# Changes to a nanobody against a Centruroides IGF-binding domain protein

Target, single insulin-like growth factor-binding domain protein-2 from Centruroides: MIQVTMMRILFFLVYSFLSLSQSKSIDEIVCSCENVSCPPSQSCSFGKTRDICNCCYICAKGPNEECGGIYNYAGTCANGLKCKPHESLKQLPGKCVDK

Starting nanobody, numbered sequentially rather than by an antibody scheme: QVQLQESGGGLVQAGGSLRLSCAASGTIFSLLIMGWYRQAPGKEREFVAAILSSRRTDYADSVKGRFTISRDNAKNTVYLQMNSLKPEDTAVYYCAVVEYDFAYHDYSLYWGQGTQVTVSS

Backbone model:
Amino acid sequence: MIQVTMMRILFFLVYSFLSLSQSKSIDEIVCSCENVSCPPSQSCSFGKTRDICNCCYICAKGPNEECGGIYNYAGTCANGLKCKPHESLKQLPGKCVDK
Amino acid sequence: QVQLQESGGGLVQAGGSLRLSCAASGTIFSLLIMGWYRQAPGKEREFVAAILSSRRTDYADSVKGRFTISRDNAKNTVYLQMNSLKPEDTAVYYCAVVEYDFAYHDYSLYWGQGTQVTVSS
């Protein structure tokens, strides 16, 4: 009885770990940081965020700049802004607006 | 800098099949996302399917199981195999491509001119 309970806990832990490692938002894009040279640090008017592959820091999007889209390819709005989706197509970039 | 040319549209009876192609040419860095959108007369353009450079796919619910998107990276070409066509699939089909410059973390969205698909009863 104890061995069966331990095996079920082990299967649950492994199953949970596999599920957690499968949680992705842009991971289906072919991303590799191995050969990426991050651009030199630049001043960003609206702060920084990570690029689409999480390799480098890039400037966050400011007011009325393009953002979002399918797989977030157009980028992330600065703190204090939200990405208003494209009027008719969520797969296309929206615009950063005040929260 | 990227030109898109769709082909393979036409008239087909309901239940039939068509295969759309969209070839990209010009100065190309990286075609991160290739996809298809469609617009019926008097309606807004809608998403049909997208495929990443990794070949992972996404489909609109209305086409799942009937349409298959694929890509040939050597030819910079995306395909849409459309099976079990219905009259409601009648639309102009547009190829769309996202080019991404990983050096500058910038993107460009390109559209084709569209190809007509008409499905008769």

All structures and effects on binding described here were computed, not measured.

## Trial 1: Y107I

The Y107I change was predicted to hurt binding severely. In the starting design, the first baseline, CDR3 Tyr107 hydrogen-bonded to the target's Glu66 and packed against its Tyr73, Ala74 and Pro93. The variant could not be placed reliably, probably because isoleucine offers neither the hydroxyl nor the broad ring.

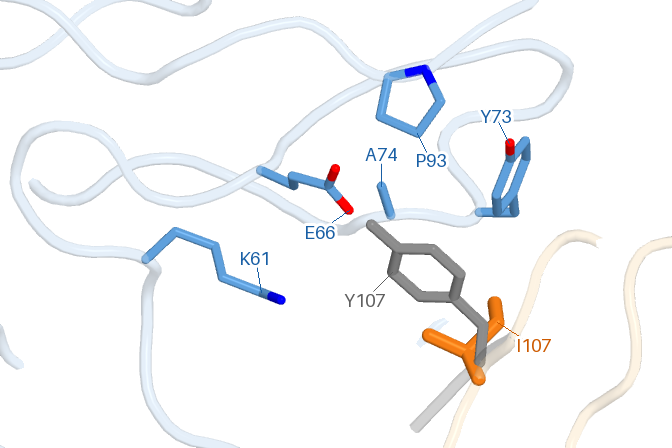
Y107I laid onto the baseline pose near target Glu66, Tyr73, Ala74 and Pro93, with the old side chain gray, the new one orange and target residues blue. The close-ups each come from a single predicted structure, whose polar contacts are dashed; the text goes by what most predictions agree on, which may be fewer bonds.

## Trial 2: L32F

With L32F, predicted binding appeared unaffected. Leu32 in CDR1 only grazed the target's Ile52; phenylalanine packed against it, and binder Ser54 picked up target Val30. The position evidently had room for a ring, but the extra contact brought no clear benefit, and the baseline stood.

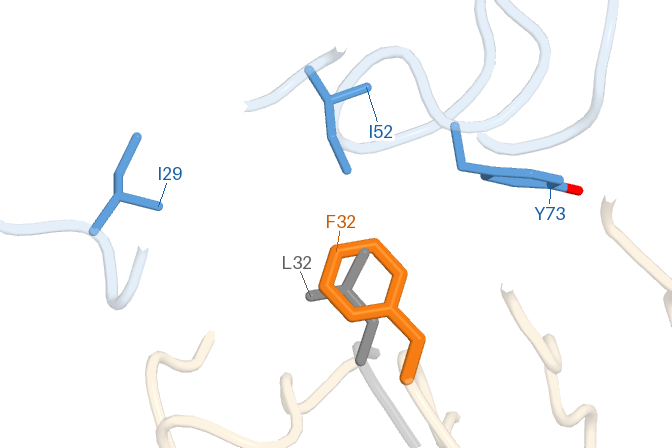
L32F with target Ile29, Ile52 and Tyr73.

## Trial 3: I33P, D58E, Y100F, H105N

Carrying I33P, D58E, Y100F and H105N, the binder was expected to attach far less firmly. Ile33 in CDR1 had packed against target Ile70, Tyr71 and Tyr73, and Asp58 in CDR2 had hydrogen-bonded to that same Tyr71. In CDR3, Tyr100 had rested on target Ile52, and His105 on target Pro39, Asp51 and Ile58. No dependable pose emerged, and no single change could be blamed.

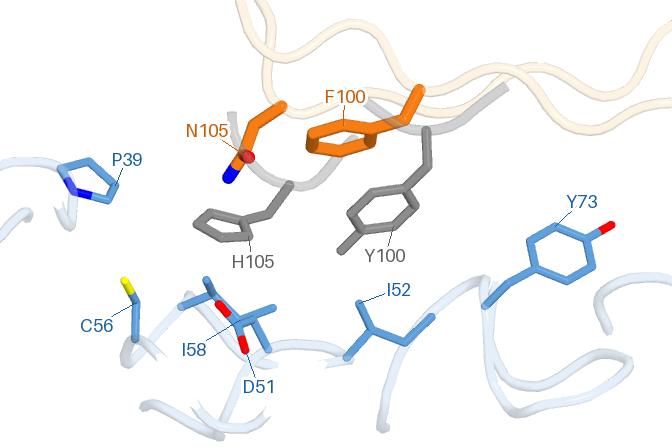
H105N and Y100F laid onto the baseline pose near target Pro39, Asp51, Ile52 and Ile58.

## Trial 4: L52D, R56Y

The L52D and R56Y variant, modelled with the target, was seemingly a weaker binder. In CDR2, Asp52 still packed against target Tyr71, while Tyr56 brushed target Glu28 and Tyr71 where arginine had made no steady contact. The pose shifted: binder His105 gained target Cys56, but binder Asp58 lost its packing on Tyr71. A carboxylate may have suited the spot beside that ring poorly, though neither change was tested alone.

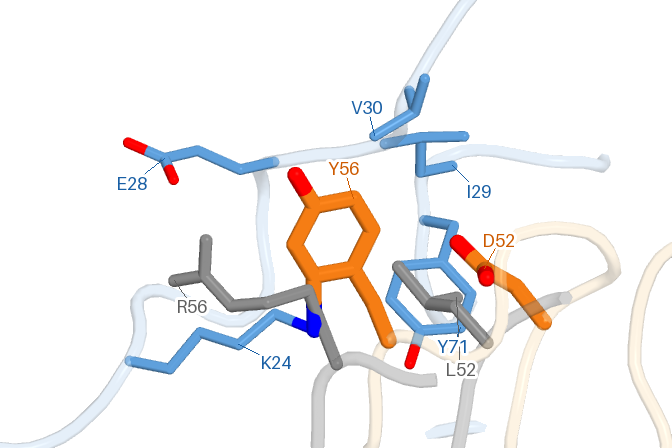
L52D and R56Y with target Glu28, Ile29, Val30 and Tyr71.

## Trial 5: L32A, S54A, D58G, Y100S

Predicted binding with L32A, S54A, D58G and Y100S was far worse than the baseline's. Leu32 and Ser54 had been marginal contacts, but glycine removed the side chain with which Asp58 held target Tyr71, and serine removed the Tyr100 ring from target Ile52. Those losses plausibly explained why no convincing complex was found.

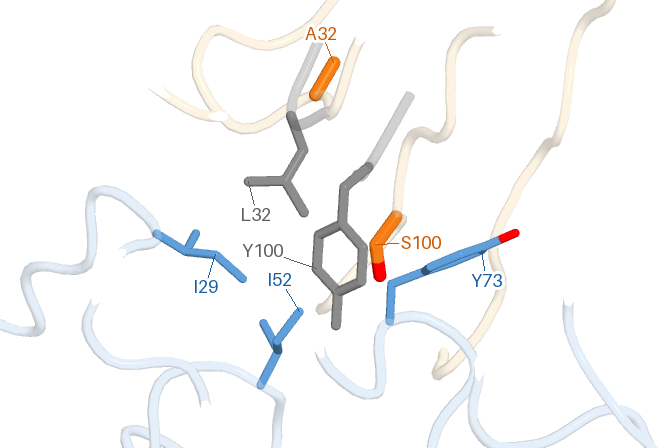
Y100S and L32A laid onto the baseline pose near target Ile29, Ile52 and Tyr73.

## Trial 6: L32D, L52R, D58E, Y107S

Together, L32D, L52R, D58E and Y107S seemed to hurt modelled binding badly. Charges replaced the leucines beside target Ile52 and Tyr71, while both binder residues that hydrogen-bonded to the target, Asp58 and Tyr107, were altered. The pose was uncertain, and any of these changes could have contributed.

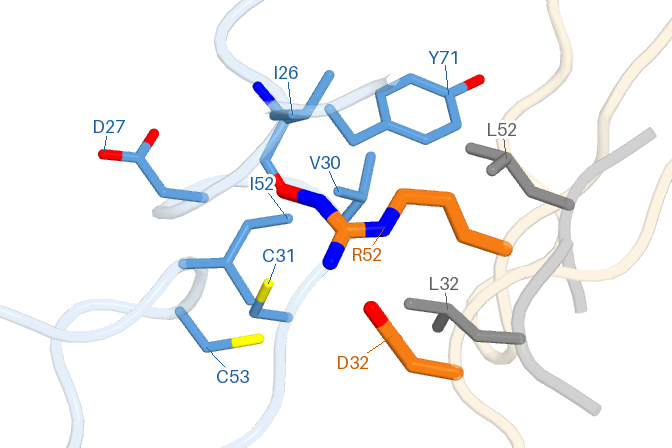
L52R and L32D with target Val30, Cys31, Ile52 and Tyr71.

## Trial 7: L32P, S54T, D58E, Y107S

The L32P, S54T, D58E and Y107S changes were predicted to weaken binding greatly. Binder Leu32 had only skimmed target Ile52, and Ser54 target Glu28 and Ile29. The likelier reason for another unreliable pose lay in the pair shared with trial 6, which disturbed the hydrogen-bond partners of target Tyr71 and Glu66.

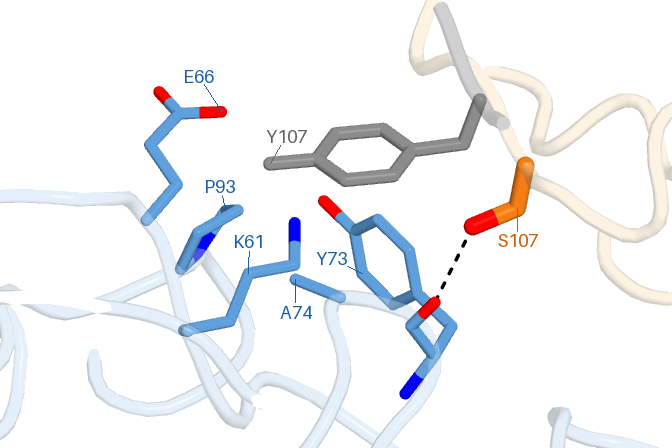
Y107S with target Lys61, Glu66, Tyr73, Ala74 and Pro93.

## Trial 8: L52V

With L52V, computed binding appeared enhanced. Valine packed against target Tyr71 just as leucine had, keeping this CDR2 contact hydrophobic, so the contacts did not explain the gain. The variant became the baseline.

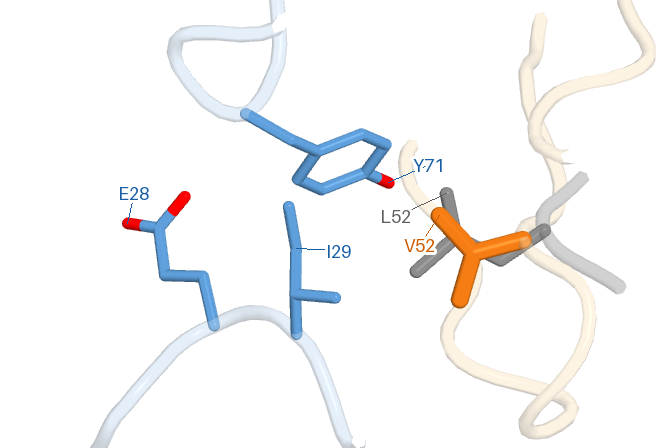
L52V with target Glu28, Ile29 and Tyr71.

## Trial 9: V52F

Carrying V52F, the binder was expected to hold the target much less firmly. Phenylalanine reached target Ile70 as well as Tyr71, but the pose shifted: binder Ile33 and Arg56 lost Tyr71, and framework Phe47 lost Ile70. In this setting, the ring apparently made its contact at its neighbours' expense. Val52 stayed.

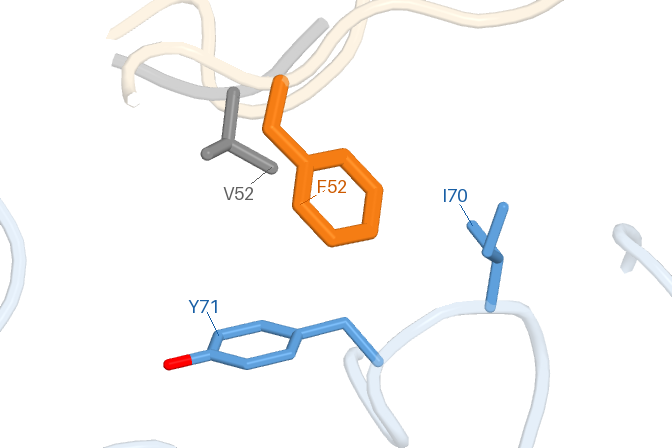
V52F with target Ile70 and Tyr71.

## Trial 10: S53L, S54G, Y104E, H105G

The variant with S53L, S54G, Y104E and H105G was seemingly a stronger binder in the model. Binder positions 53, 54 and 104 had lacked steady contacts. Now Leu53 grazed target Val30 and Cys31, Gly54 grazed Val30, and Glu104 grazed Pro39. Gly105 gave up histidine's packing on target Ile58, only brushing it and Pro39.

The firmer gains came elsewhere: binder Leu32 packed on target Ile52, Val52 on target Ile29, and Tyr100 on target Asp51. Perhaps the glycines let CDR2 and CDR3 settle closer, though no change was isolated. All four entered the baseline.

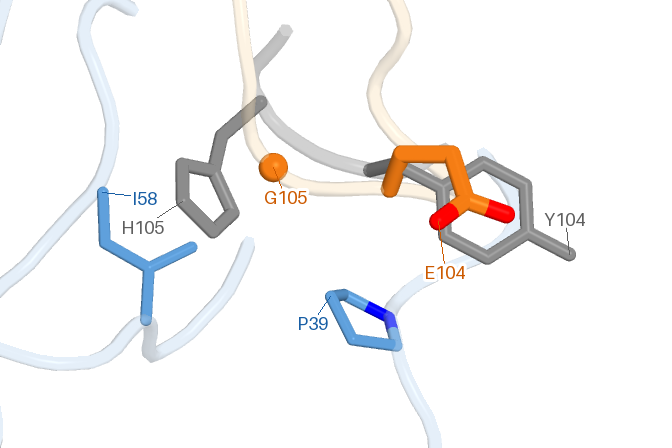
H105G and Y104E with target Pro39 and Ile58.

## Trial 11: I33Y, F102Y

Predicted binding with I33Y and F102Y fell far below the baseline's. Ile33 had sat against target Tyr71 and Tyr73, and Phe102 in CDR3 against target Val36, Asp51 and Cys53. Tyrosine added bulk at the first site and a hydroxyl at the second; either might have been hard to accommodate, and no trustworthy pose resulted.

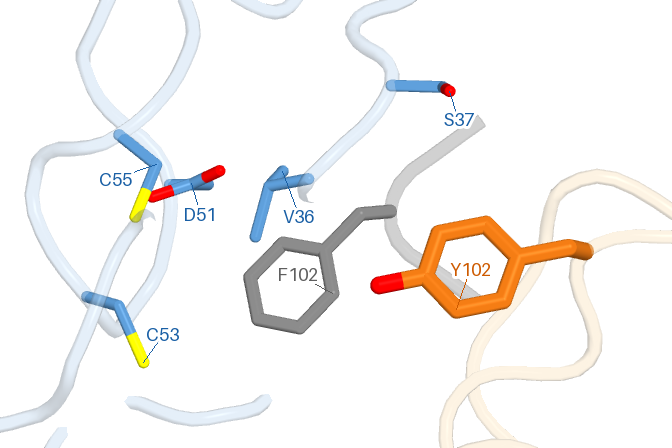
F102Y laid onto the baseline pose near target Val36, Ser37, Asp51 and Cys53.

## Trial 12: V52L, R56Q, T57W, F102L

The combination of V52L, R56Q, T57W and F102L seemed to hurt predicted binding. Leu52 kept valine's contacts, although trial 8 had favored valine. Gln56 retained target Tyr71 but lost Asp27, a natural partner for arginine's positive charge, and Trp57 merely skirted Tyr71, as threonine had.

Leu102 lost all three of phenylalanine's packing partners and only grazed target Pro39. Binder Tyr100 traded target Asp51 for Pro39, and binder Ala103 lost its backbone hydrogen bond to target Ser37. This suggested, without proving it, that the Phe102 ring helped seat CDR3.

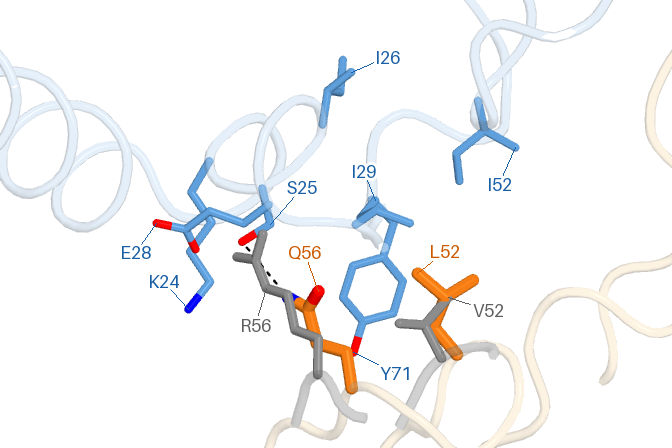
R56Q and V52L with target Glu28, Ile29, Ile52 and Tyr71.

## Trial 13: D58E, D106F

The D58E and D106F changes were predicted to hurt binding heavily. Glu58 packed on target Ile70 and Tyr71 but lost aspartate's hydrogen bond, perhaps because the longer side chain misplaced the carboxylate. Phe106 made no steady contact, whereas Asp106 had lightly touched the oppositely charged target Lys61. CDR3 also loosened: Tyr100 and Phe102 lost target Asp51, and Ala103 lost its bond to Ser37.

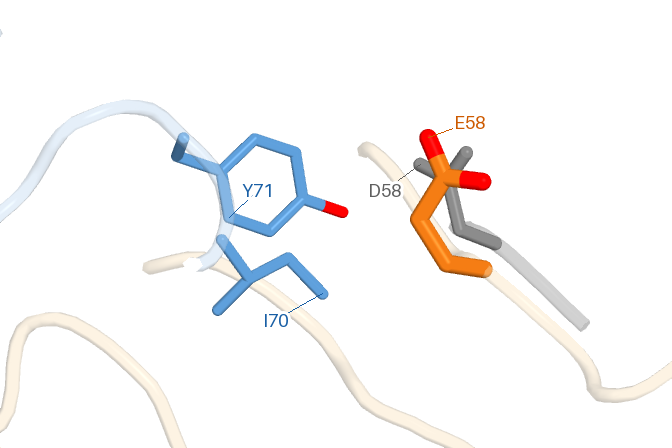
D58E with target Ile70 and Tyr71.

## Trial 14: L31I, V52F

With L31I and V52F, predicted binding appeared enhanced. Neither leucine nor isoleucine at CDR1 position 31 touched the target steadily. Phe52 exchanged valine's contact with target Ile29 for packing on target Cys31 and Ile52, and kept Tyr71.

In trial 9 the same ring had reached Ile70 instead. The four changes from trial 10, the new Ile31, or both may have let it find a better hydrophobic niche. Both changes joined the baseline.

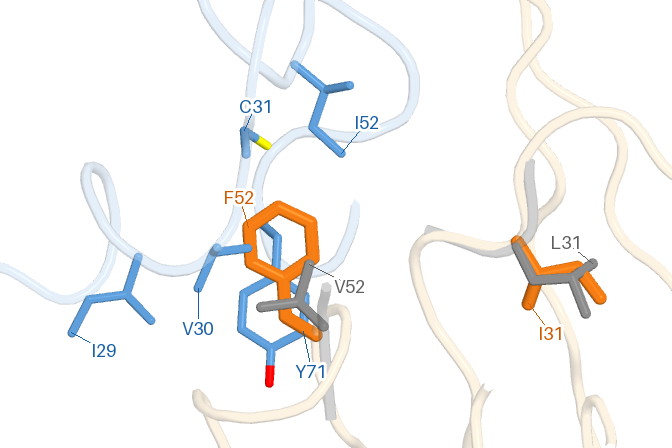
V52F and L31I with target Ile29, Cys31, Ile52 and Tyr71.

## Trial 15: D58Q

Carrying D58Q, the binder was expected to attach far more weakly. Asp58 had both packed against and hydrogen-bonded to target Tyr71, and replacing it alone left no credible pose. Glutamine can form hydrogen bonds, but it is longer and neutral, so aspartate's reach, charge or both probably mattered.

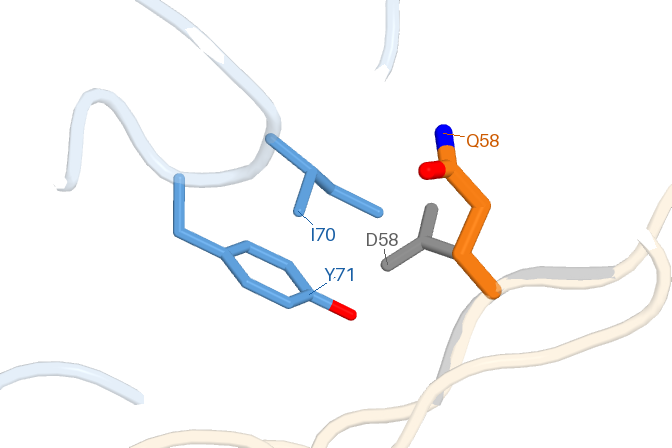
D58Q laid onto the baseline pose near target Ile70 and Tyr71.

## Trial 16: R55G, D58N, E104Y, G105H

The variant with R55G, D58N, E104Y and G105H was modelled as a much weaker binder. Asn58 packed on target Ile70 and no longer held Tyr71. Gly55 and Tyr104 lost their predecessors' light touches on target Val30 and Pro39, respectively. His105 packed on target Pro39, Asp51 and Ile58, and binder Arg56 gained a backbone hydrogen bond to Tyr71.

However, binder Leu32, Tyr37 and Tyr100 lost target Ile52, Gln91 and Asp51, respectively. Since asparagine matches aspartate in size, the result hinted that charge mattered at position 58, though the other changes clouded that reading.

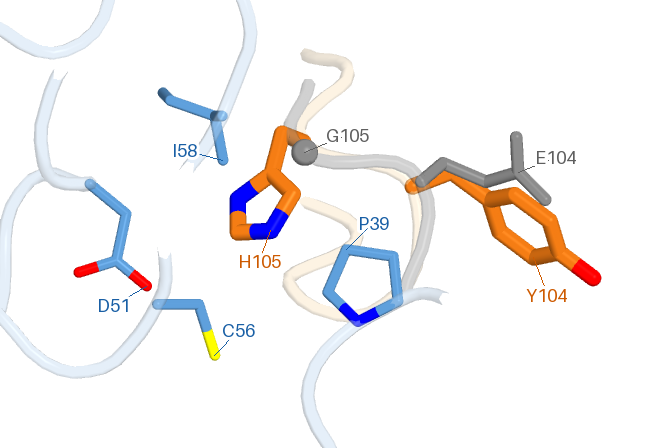
G105H and E104Y with target Pro39, Asp51, Cys56 and Ile58.

## Trial 17: T57V

Predicted binding with T57V was about equal to the baseline's. Both side chains at this CDR2 position only grazed target Tyr71, so the threonine hydroxyl seemed to contribute little. Thr57 was retained.

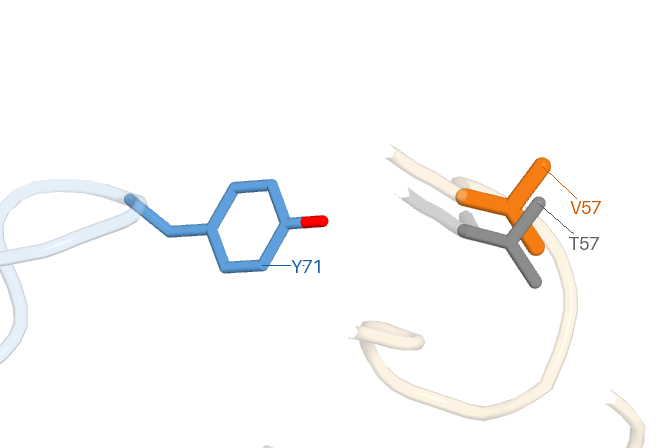
T57V with target Tyr71.

## The best design

The best design came from trial 14 and was predicted to bind far better than the start, with a confidently modelled interface. It carried L31I, L52F, S53L, S54G, Y104E and H105G.

Final sequence: QVQLQESGGGLVQAGGSLRLSCAASGTIFSILIMGWYRQAPGKEREFVAAIFLGRRTDYADSVKGRFTISRDNAKNTVYLQMNSLKPEDTAVYYCAVVEYDFAEGDYSLYWGQGTQVTVSS

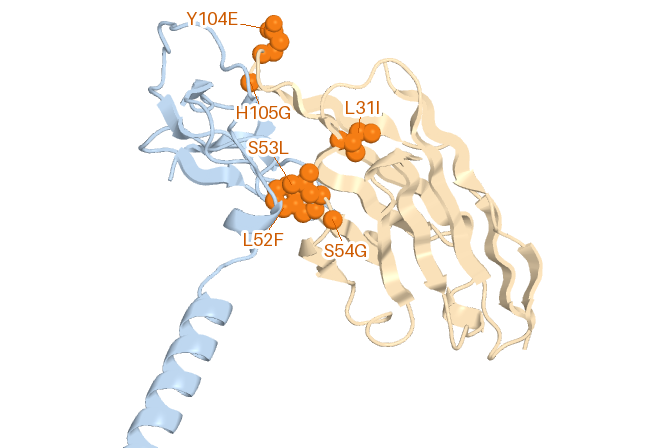
The whole final complex, with the target pale blue, the binder pale orange and side chains that differ from the start as orange spheres.

## What this target wants

The predictions favored a largely hydrophobic interface secured by two polar anchors: binder Asp58 on target Tyr71, and binder Tyr107 on target Glu66, its ring against Tyr73, Ala74 and Pro93. Every variant altering either fared far worse, including one single change at each.

Around these, the favored design placed Ile33 against target Ile70, Tyr71 and Tyr73, and Val98 against Tyr73. Aromatic Tyr100 and Phe102 covered target Val36 and Asp51 to Cys53, beside the backbone bond from Ala103 to target Ser37. Framework Tyr37, Arg45, Phe47 and Trp111, never varied, together covered target Ile70, Leu89, Gln91 and Leu92.

Binder position 52 favored a hydrophobic side chain whose best size depended on its surroundings: valine in the original loops, phenylalanine alongside Ile31, Leu53, Gly54, Glu104 and Gly105. Positions 32 and 57 tolerated similar hydrophobic or equal-sized replacements without gain. The predictions argued against replacing either anchor, even conservatively, and against gaining one contact at the cost of established packing. More tentatively, they disfavored charge at position 52 and substitutions at Ile33 or Phe102.